# Mutating a minibinder against bacterial RlpA

RlpA is a probable endolytic peptidoglycan transglycosylase from bacteria. The site considered here combines short strands, a little helix and several loops, presenting hydrophobic side chains, exposed backbone and a number of arginines.

The target sequence, which may represent a single domain: MPRLSAVLLASVVTASACGASALETRTGRASYYSDALAGRSTASGEPYDPGELTAATRDLPFDTRVRVTRVDTGESVVVRVNDRGPFGDRRRIIDLSRAAAERLHMIREGVIEVRVEILAED

The starting binder, a helical design of 83 residues: QTLEERVGALYDGYNRRARERGEEPPGLSEMQELMEVDSDLSPEDVAALIERAEEIIRNARREGEEDQAEFMERVREELRALQ

Predicted structure:
């Protein structure tokens, strides 16, 4: 019988209390940018490029990579945070580039339920 | 002059100014949310946009995002000028 489960639970709790860089997961809704915004500067200073795999979040550091999983299909895409928002609907936790939304097959739906996993580099 | 053009000019100005000061500019995602209500500037549309801007301001402040809230307050003032 492996005893690692108890150790992992204790480590996760301690790490969370101390600001650990453990994988974090959020759930909510995702939408995507209008093409009309192409070329405009994001909060990071980069122009919004509909063809790049990027996203907006309210609080993740710029250049954070996250895996966005569409809940009803299990499809996922990894995006890089380069913008801030959305703020209007608290259940919307991420706005995706057009390319990321296409990877999730969400263009016609516009808004989907997602799970967002924050990827630690180290 | 459309609402999109006026808000876009405000956003570009805030973005440029923030960068010159080494500050984080407002998120482009906030413009995306306003553009979803893009219509002719009828009095009822303007009132709805003001209400939307106020909601965005409240939520940004709850999140501690004062730069975002300040940008949207400026947008709200522009909308009020259309009434």
């Amino acid at each position: 019988m492996p005893r690692l489960s108890a150790v992992l639970l204790a480590s996760v709790v301690t790490a969370s209390a101390c600001g650990a860089s453990a994988l974090e997961t959020r759930t909510g809704r995702a939408s995507y940018y209008s093409d009309a915004l192409a070329g405009r500067s994001t909060a990071s200073g980069e122009p919004y490029d509909p063809g790049e795999l990027t996203a907006a979040t309210r609080d993740l550091p710029f250049d954070t990579r996250v895996r966005v999983t569409r809940v009803d299909t299990g499809e996922s895409v990894v995006v890089r945070v380069n913008d801030r928002g959305p703020f209007g609907d608290r259940r919307r936790i991420i706005d995706l580039s057009r390319a990321a939304a296409e990877r999730l097959h969400m263009i016609r739906e516009g808004v989907i339920e997602v799970r967002v996993e924050i990827l630690a580099e180290d | 002059q459309t609402l999109e053009e006026r808000v876009g000019a405000l956003y570009d100005g805030y973005n440029r100014r923030a960068r010159e000061r080494g500050e984080e500019p407002p998120g482009l995602s906030e413009m995306q949310e306003l553009m979803e209500v893009d219509s002719d500037l009828s009095p009822e549309d303007v009132a709805a946009l003001i209400e939307r801007a106020e909601e965005i301001i409240r939520n940004a402040r709850r999140e501690g995002e004062e730069d975002q809230a300040e940008f949207m307050e400026r947008v709200r003032e522009e909308l009020r000028a259309l009434q």

On the target, Y33, L37, R40 and T42 form a patch that meets the binder's first two helices. A loop carrying target F87 and G88 meets helices 2, 3 and 4, with target R58, R84, R90 and R92 nearby. Every structure and binding outcome described here is computed rather than measured. Each round mutates the current lead, the best design up to that point.

## Round 1: L28->N/E63->W

With L28->N/E63->W, the binder is predicted to bind far worse than the starting design. Binder L28, in helix 2, normally nestles among target Y33, L37, R40 and T42, while binder E63, in helix 3, rests against target R58. The variant cannot be placed reliably. A polar asparagine probably suits the hydrophobic patch poorly, though the bulky tryptophan may share the blame.

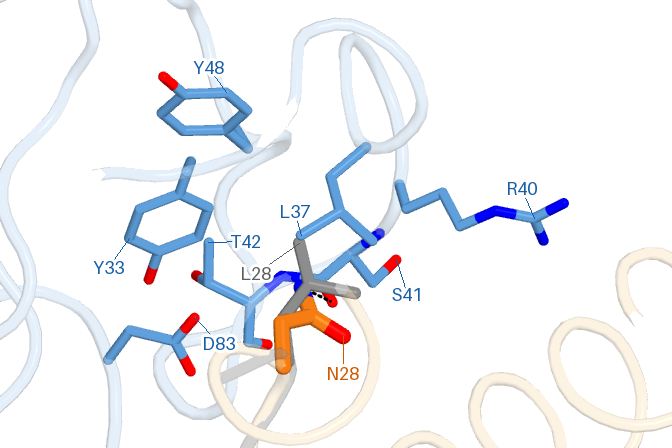
L28->N among target Y33, L37, R40 and T42, with the old side chain gray, the new one orange and target residues blue. Here and below, any dashes link polar atoms that lie close in one sampled model; the description keeps to bonds found in a majority of the models.

## Round 2: Y11->N/N59->S/E63->L

Y11->N/N59->S/E63->L ranks far lower than the current lead. Binder Y11, in helix 1, lies against target R40 and hydrogen-bonds to the backbone of S41. Binder N59, in helix 3, bonds to the backbone of target F87 and G88. Shorter replacements may miss these partners, and leucine removes a negative charge beside target R58, but no dependable pose emerges and the effects cannot be separated.

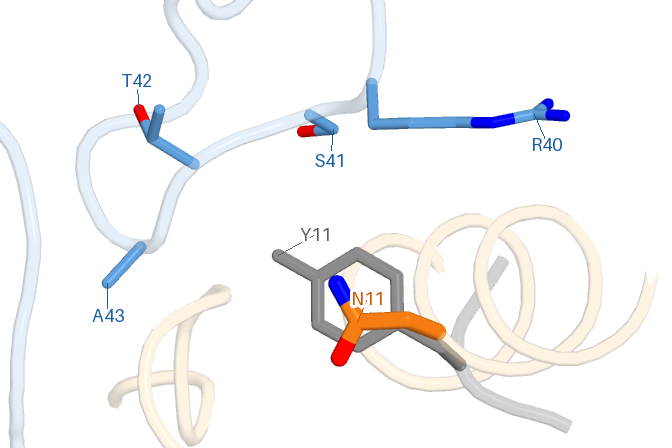
Y11->N beside target R40, S41, T42 and A43.

## Round 3: E24->D

E24->D makes a poorer predicted binder. From the loop after helix 1, the binder's glutamate touches target F62 and forms a salt bridge with R84. Aspartate keeps no stable contact, and binder N59 and A60 also lose their packing against target R90 and F87, respectively. Since the charge is unchanged, the likely problem is reach.

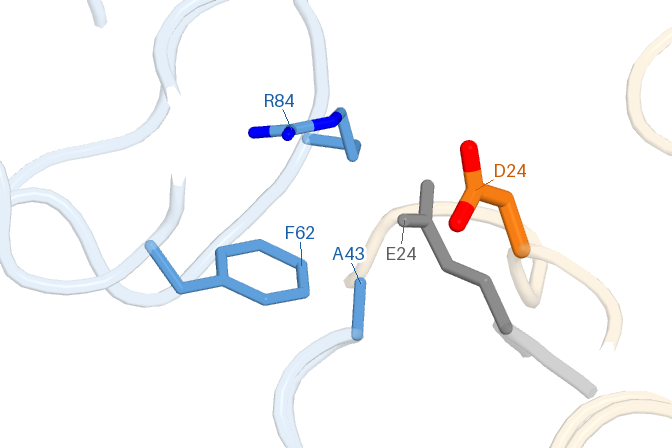
E24->D near target A43, F62 and R84.

## Round 4: M31->D

M31->D underperforms by a wide margin in silico. The binder's methionine, in helix 2, leans on target L37 and R40, and with aspartate the binding mode becomes uncertain. An acid might seem a natural partner for that arginine, but nonpolar contact with the leucine appears to matter more.

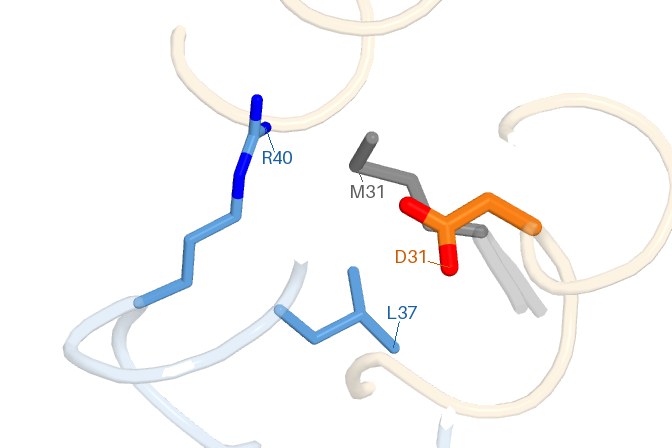
M31->D beside target L37 and R40.

## Round 5: P26->S/S29->N/E33->M

P26->S/S29->N/E33->M is far inferior by the score. Binder P26 only grazes target A43, but binder S29, in helix 2, sits against target G85 and hydrogen-bonds to D83 and D95. Binder E33, in the following loop, bonds to the backbone of target G88. The variant has no trustworthy pose. Asparagine may crowd the serine's niche, methionine cannot replace the glutamate's bond, and losing proline may loosen its loop.

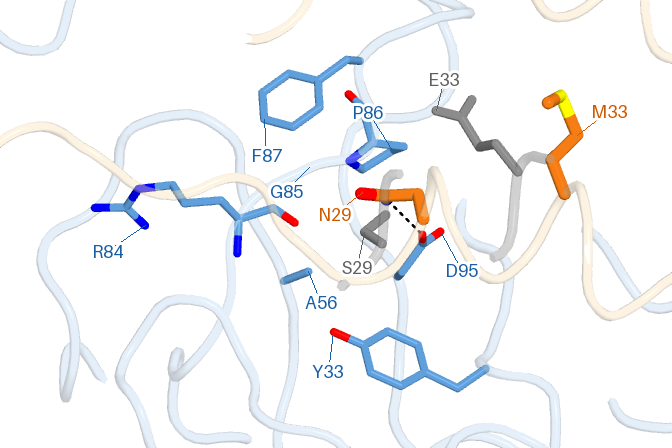
S29->N and E33->M with target G85, P86, F87 and D95.

## Round 6: L28->G/Q32->E

The pair L28->G/Q32->E is predicted to bind much worse. Glycine removes the leucine side chain altogether, while glutamate puts a charge where binder Q32, in helix 2, meets target Y33 and bonds to the backbone of S34. No clear docking arrangement survives. An unfilled hydrophobic patch is a plausible cause, although either mutation could contribute.

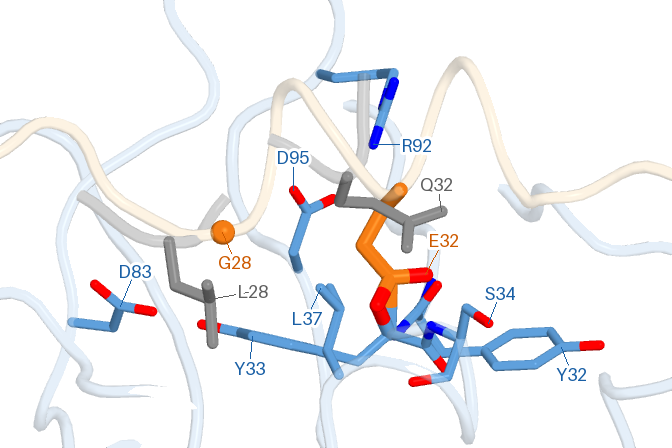
Q32->E and L28->G with target Y33, S34, L37 and D83.

## Round 7: E33->K

The charge reversal E33->K ranks lower than the current lead. The bond from this position to target G88 disappears, and lysine merely brushes target P86, F87 and R92. Some contacts form elsewhere, but binder S29 and N59 lose their bonds to target D83 and F87, respectively. A positive charge is probably unwelcome so near target R92.

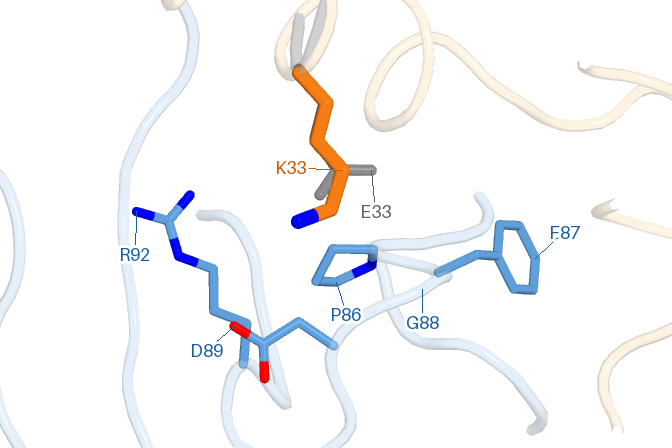
E33->K beside target P86, F87, G88 and R92.

## Round 8: G8->A/E36->Q/E55->P

G8->A/E36->Q/E55->P underperforms in silico. Binder G8, in helix 1, bonds through its backbone to target R40, whereas binder E36 has no regular partner and E55 only skims target G88. The variant's placement is unresolved. Proline could disrupt helix 3, or the added methyl at position 8 could obstruct the arginine.

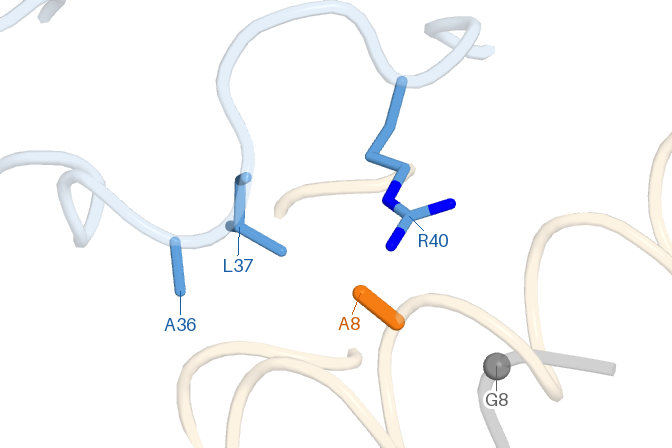
G8->A near target A36, L37 and R40.

## Round 9: E55->D

E55->D ranks about level with the starting design, which remains the current lead. Either acid in helix 3 makes only glancing contact with target G88. Some packing is lost at binder M31, A60 and E63 without evident cost, so this peripheral position seems to tolerate a shorter side chain.

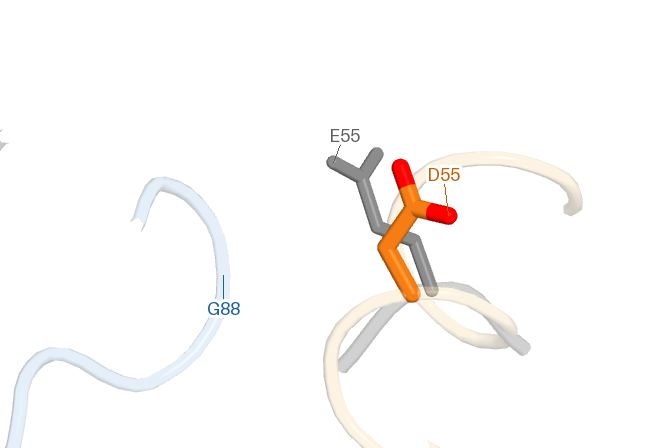
E55->D beside target G88.

## Round 10: L28->E

L28->E alone gives a far poorer predicted binder. A carboxylate replaces the binder leucine that fits among target Y33, L37, R40 and T42, and the complex is no longer modelled with confidence. This isolates position 28 and, consistent with the asparagine and glycine variants, suggests that the patch needs a nonpolar side chain.

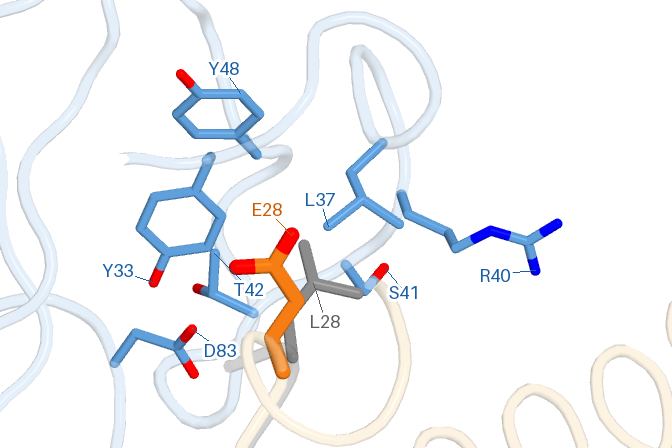
L28->E laid onto the earlier design's pose, among target Y33, L37, R40 and T42.

## Round 11: D12->S/R19->M

D12->S/R19->M ranks much lower. In helix 1, binder D12 forms a salt bridge with target R40, and binder R19 bonds to the backbone of target A43 and S44. Serine lacks the charge and methionine the hydrogen-bond donors, and the variant finds no convincing pose. Either loss might unseat the helix.

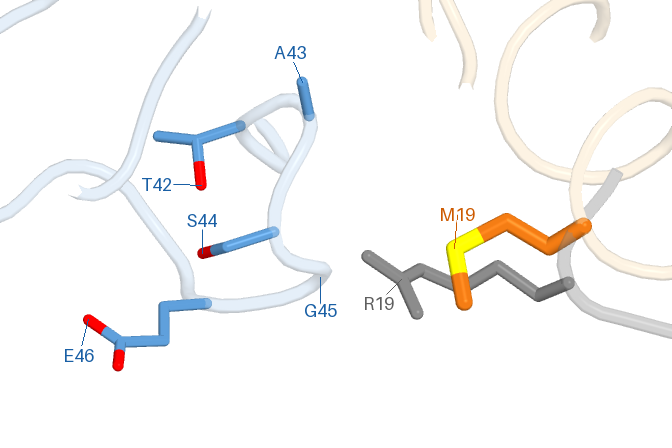
R19->M near target T42, A43 and S44.

## Round 12: E65->S

E65->S is predicted to bind better and becomes the current lead. In the loop after helix 3, the binder's glutamate lies against target F87, which serine touches only lightly. Binder Q32 also loses its packing with target Y33. These contacts do not explain the gain, though removing a charge from beside an aromatic ring may help.

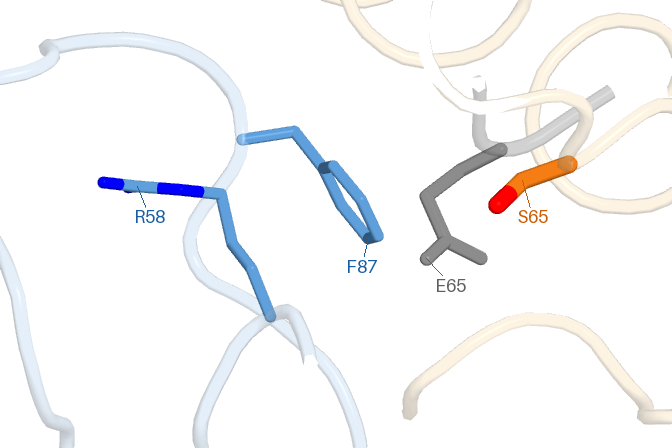
E65->S with target R58 and F87.

## Round 13: M31->L/V37->P/R62->A

M31->L/V37->P/R62->A is superior by the score, and all three mutations are carried forward. Binder L31 keeps methionine's packing against target L37, though not against R40. Binder positions 37, in a loop, and 62, in helix 3, have no lasting target contact before or after. Leucine preserves the nonpolar surface, and proline and alanine might steady the binder's fold, but none can be credited individually.

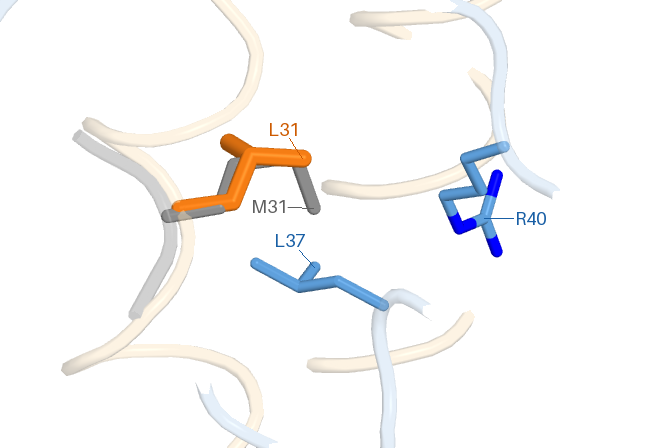
M31->L beside target L37 and R40.

## Round 14: E30->D/E63->D

E30->D/E63->D outperforms the current lead in silico and replaces it. In helix 2, binder D30 retains the contacts with target P86 and F87, including the bond to F87's backbone. Binder D63 keeps the salt bridge to target R58 and adds one to R90. That extra pairing may outweigh the hydrogen bonds lost at binder S29 and Q32, although neither mutation is tested alone.

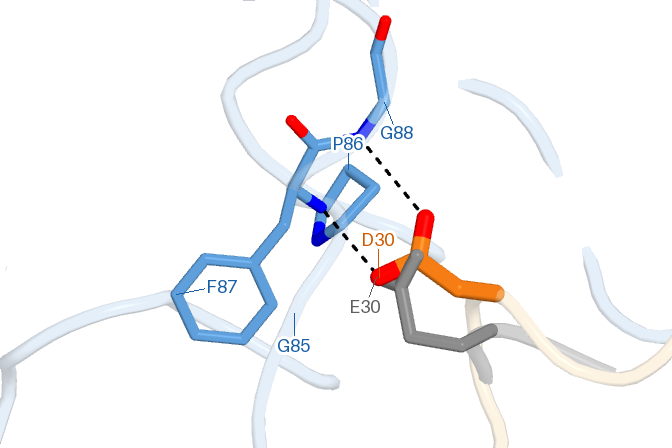
E30->D beside target G85, P86, F87 and G88.

## Round 15: M35->F/S65->V/Q68->R

M35->F/S65->V/Q68->R is predicted to bind far worse. In the current lead, loop residue M35 touches target L37, while binder S65 and Q68, the latter in helix 4, lie against target F87. The variant lacks a reliable pose. The larger side chains may crowd these contacts, and arginine brings positive charge toward an already basic surface.

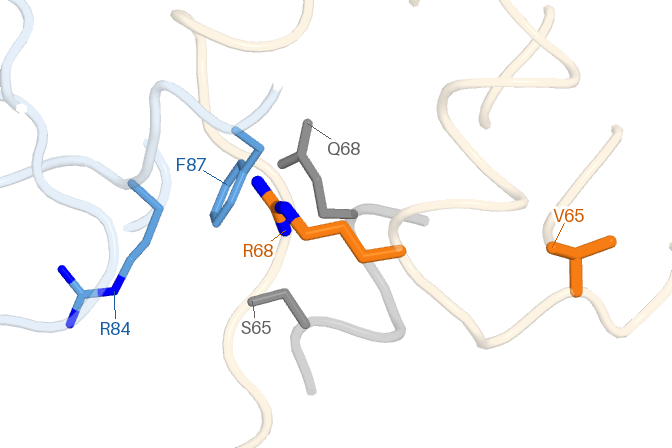
Q68->R and S65->V near target R84 and F87.

## Round 16: Y11->F/L28->V/L31->Y

Y11->F/L28->V/L31->Y is markedly inferior by the score. Binder F11 stays against target R40 but, lacking the hydroxyl, loses the bond to S41. Binder V28 retains most of leucine's neighbours, and Y31 gains a hydrogen bond to target R40. Meanwhile, binder G8 and N15 lose their bonds to target R40 and T42, respectively. A looser helix 1 and a less completely filled patch could account for the large drop.

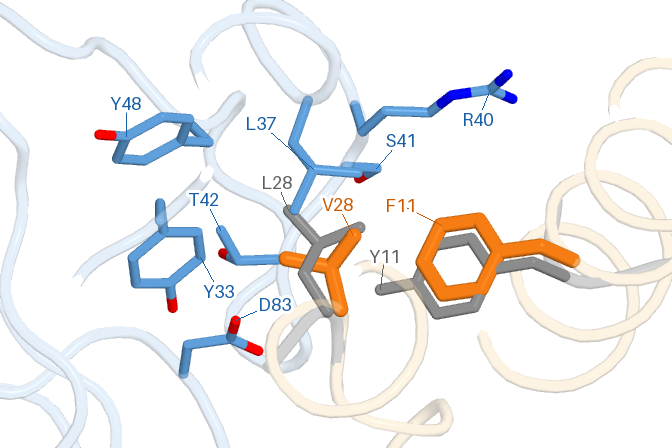
L28->V and Y11->F among target Y33, L37, R40 and S41.

## Round 17: P26->V/D30->L/L34->F

P26->V/D30->L/L34->F ranks higher and becomes the current lead. Binder L30 gives up the hydrogen bond and the contact with target P86, but offers F87 a nonpolar surface. In the binder's loops, V26 still only grazes target A43, and F34 has no consistent partner. Elsewhere, binder S29 regains its bond to target D83 and binder R52 gains one to target G88, while binder N15 loses its bond to target T42. Leucine against the ring is a plausible benefit, but the gain belongs to the whole set.

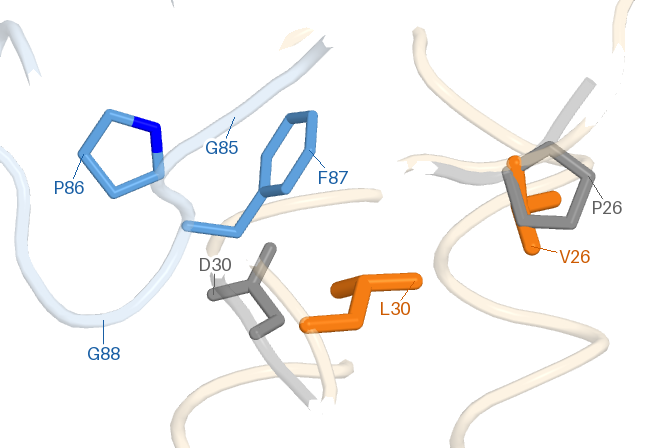
D30->L and P26->V with target G85, P86, F87 and G88.

## The resulting design

The best design comes from round 17 and is predicted to bind far better than the start. Relative to that sequence, it carries P26->V/E30->L/M31->L/L34->F/V37->P/R62->A/E63->D/E65->S.

Its sequence: QTLEERVGALYDGYNRRARERGEEPVGLSLLQEFMEPDSDLSPEDVAALIERAEEIIRNARADGSEDQAEFMERVREELRALQ

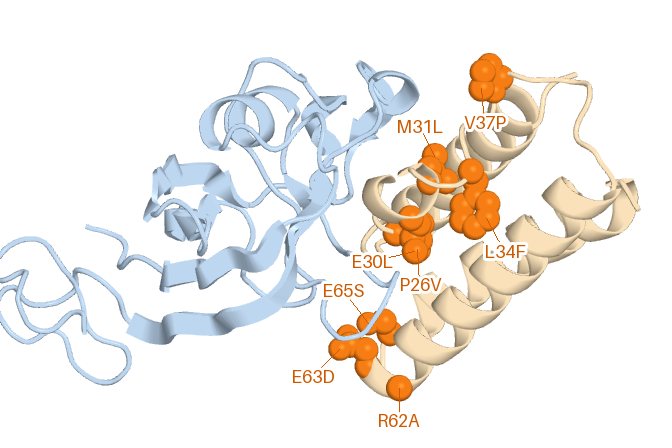
The final complex, with the target pale blue, the binder pale orange and side chains that differ from the start as orange spheres.

## What RlpA wants from a binder

The predictions favor nonpolar contact in two places. Binder L28 fills the patch around target Y33 and L37, supported by leucine or methionine at binder position 31 and by M35. Target F87 is surrounded by binder L30, I56, A60, S65 and Q68. Serine is preferred over glutamate at 65, while position 30 also accommodates acids.

Around these patches, the favored designs pair binder D12, E24 and D63 with target R40, R84 and R58, respectively, and position 24 appears to need glutamate's length. They also retain the hydrogen bonds of binder G8, Y11, S29, Q32 and N59, many to target backbone, although these positions are tested only in combination.

The clearest things to avoid, by the predictions, are an acid at binder position 28 or 31, a shortened acid at 24 and lysine at 33. Combined mutations also argue, less directly, against shrinking L28, stripping the polar contacts from helix 1 or enlarging positions 35, 65 and 68 together.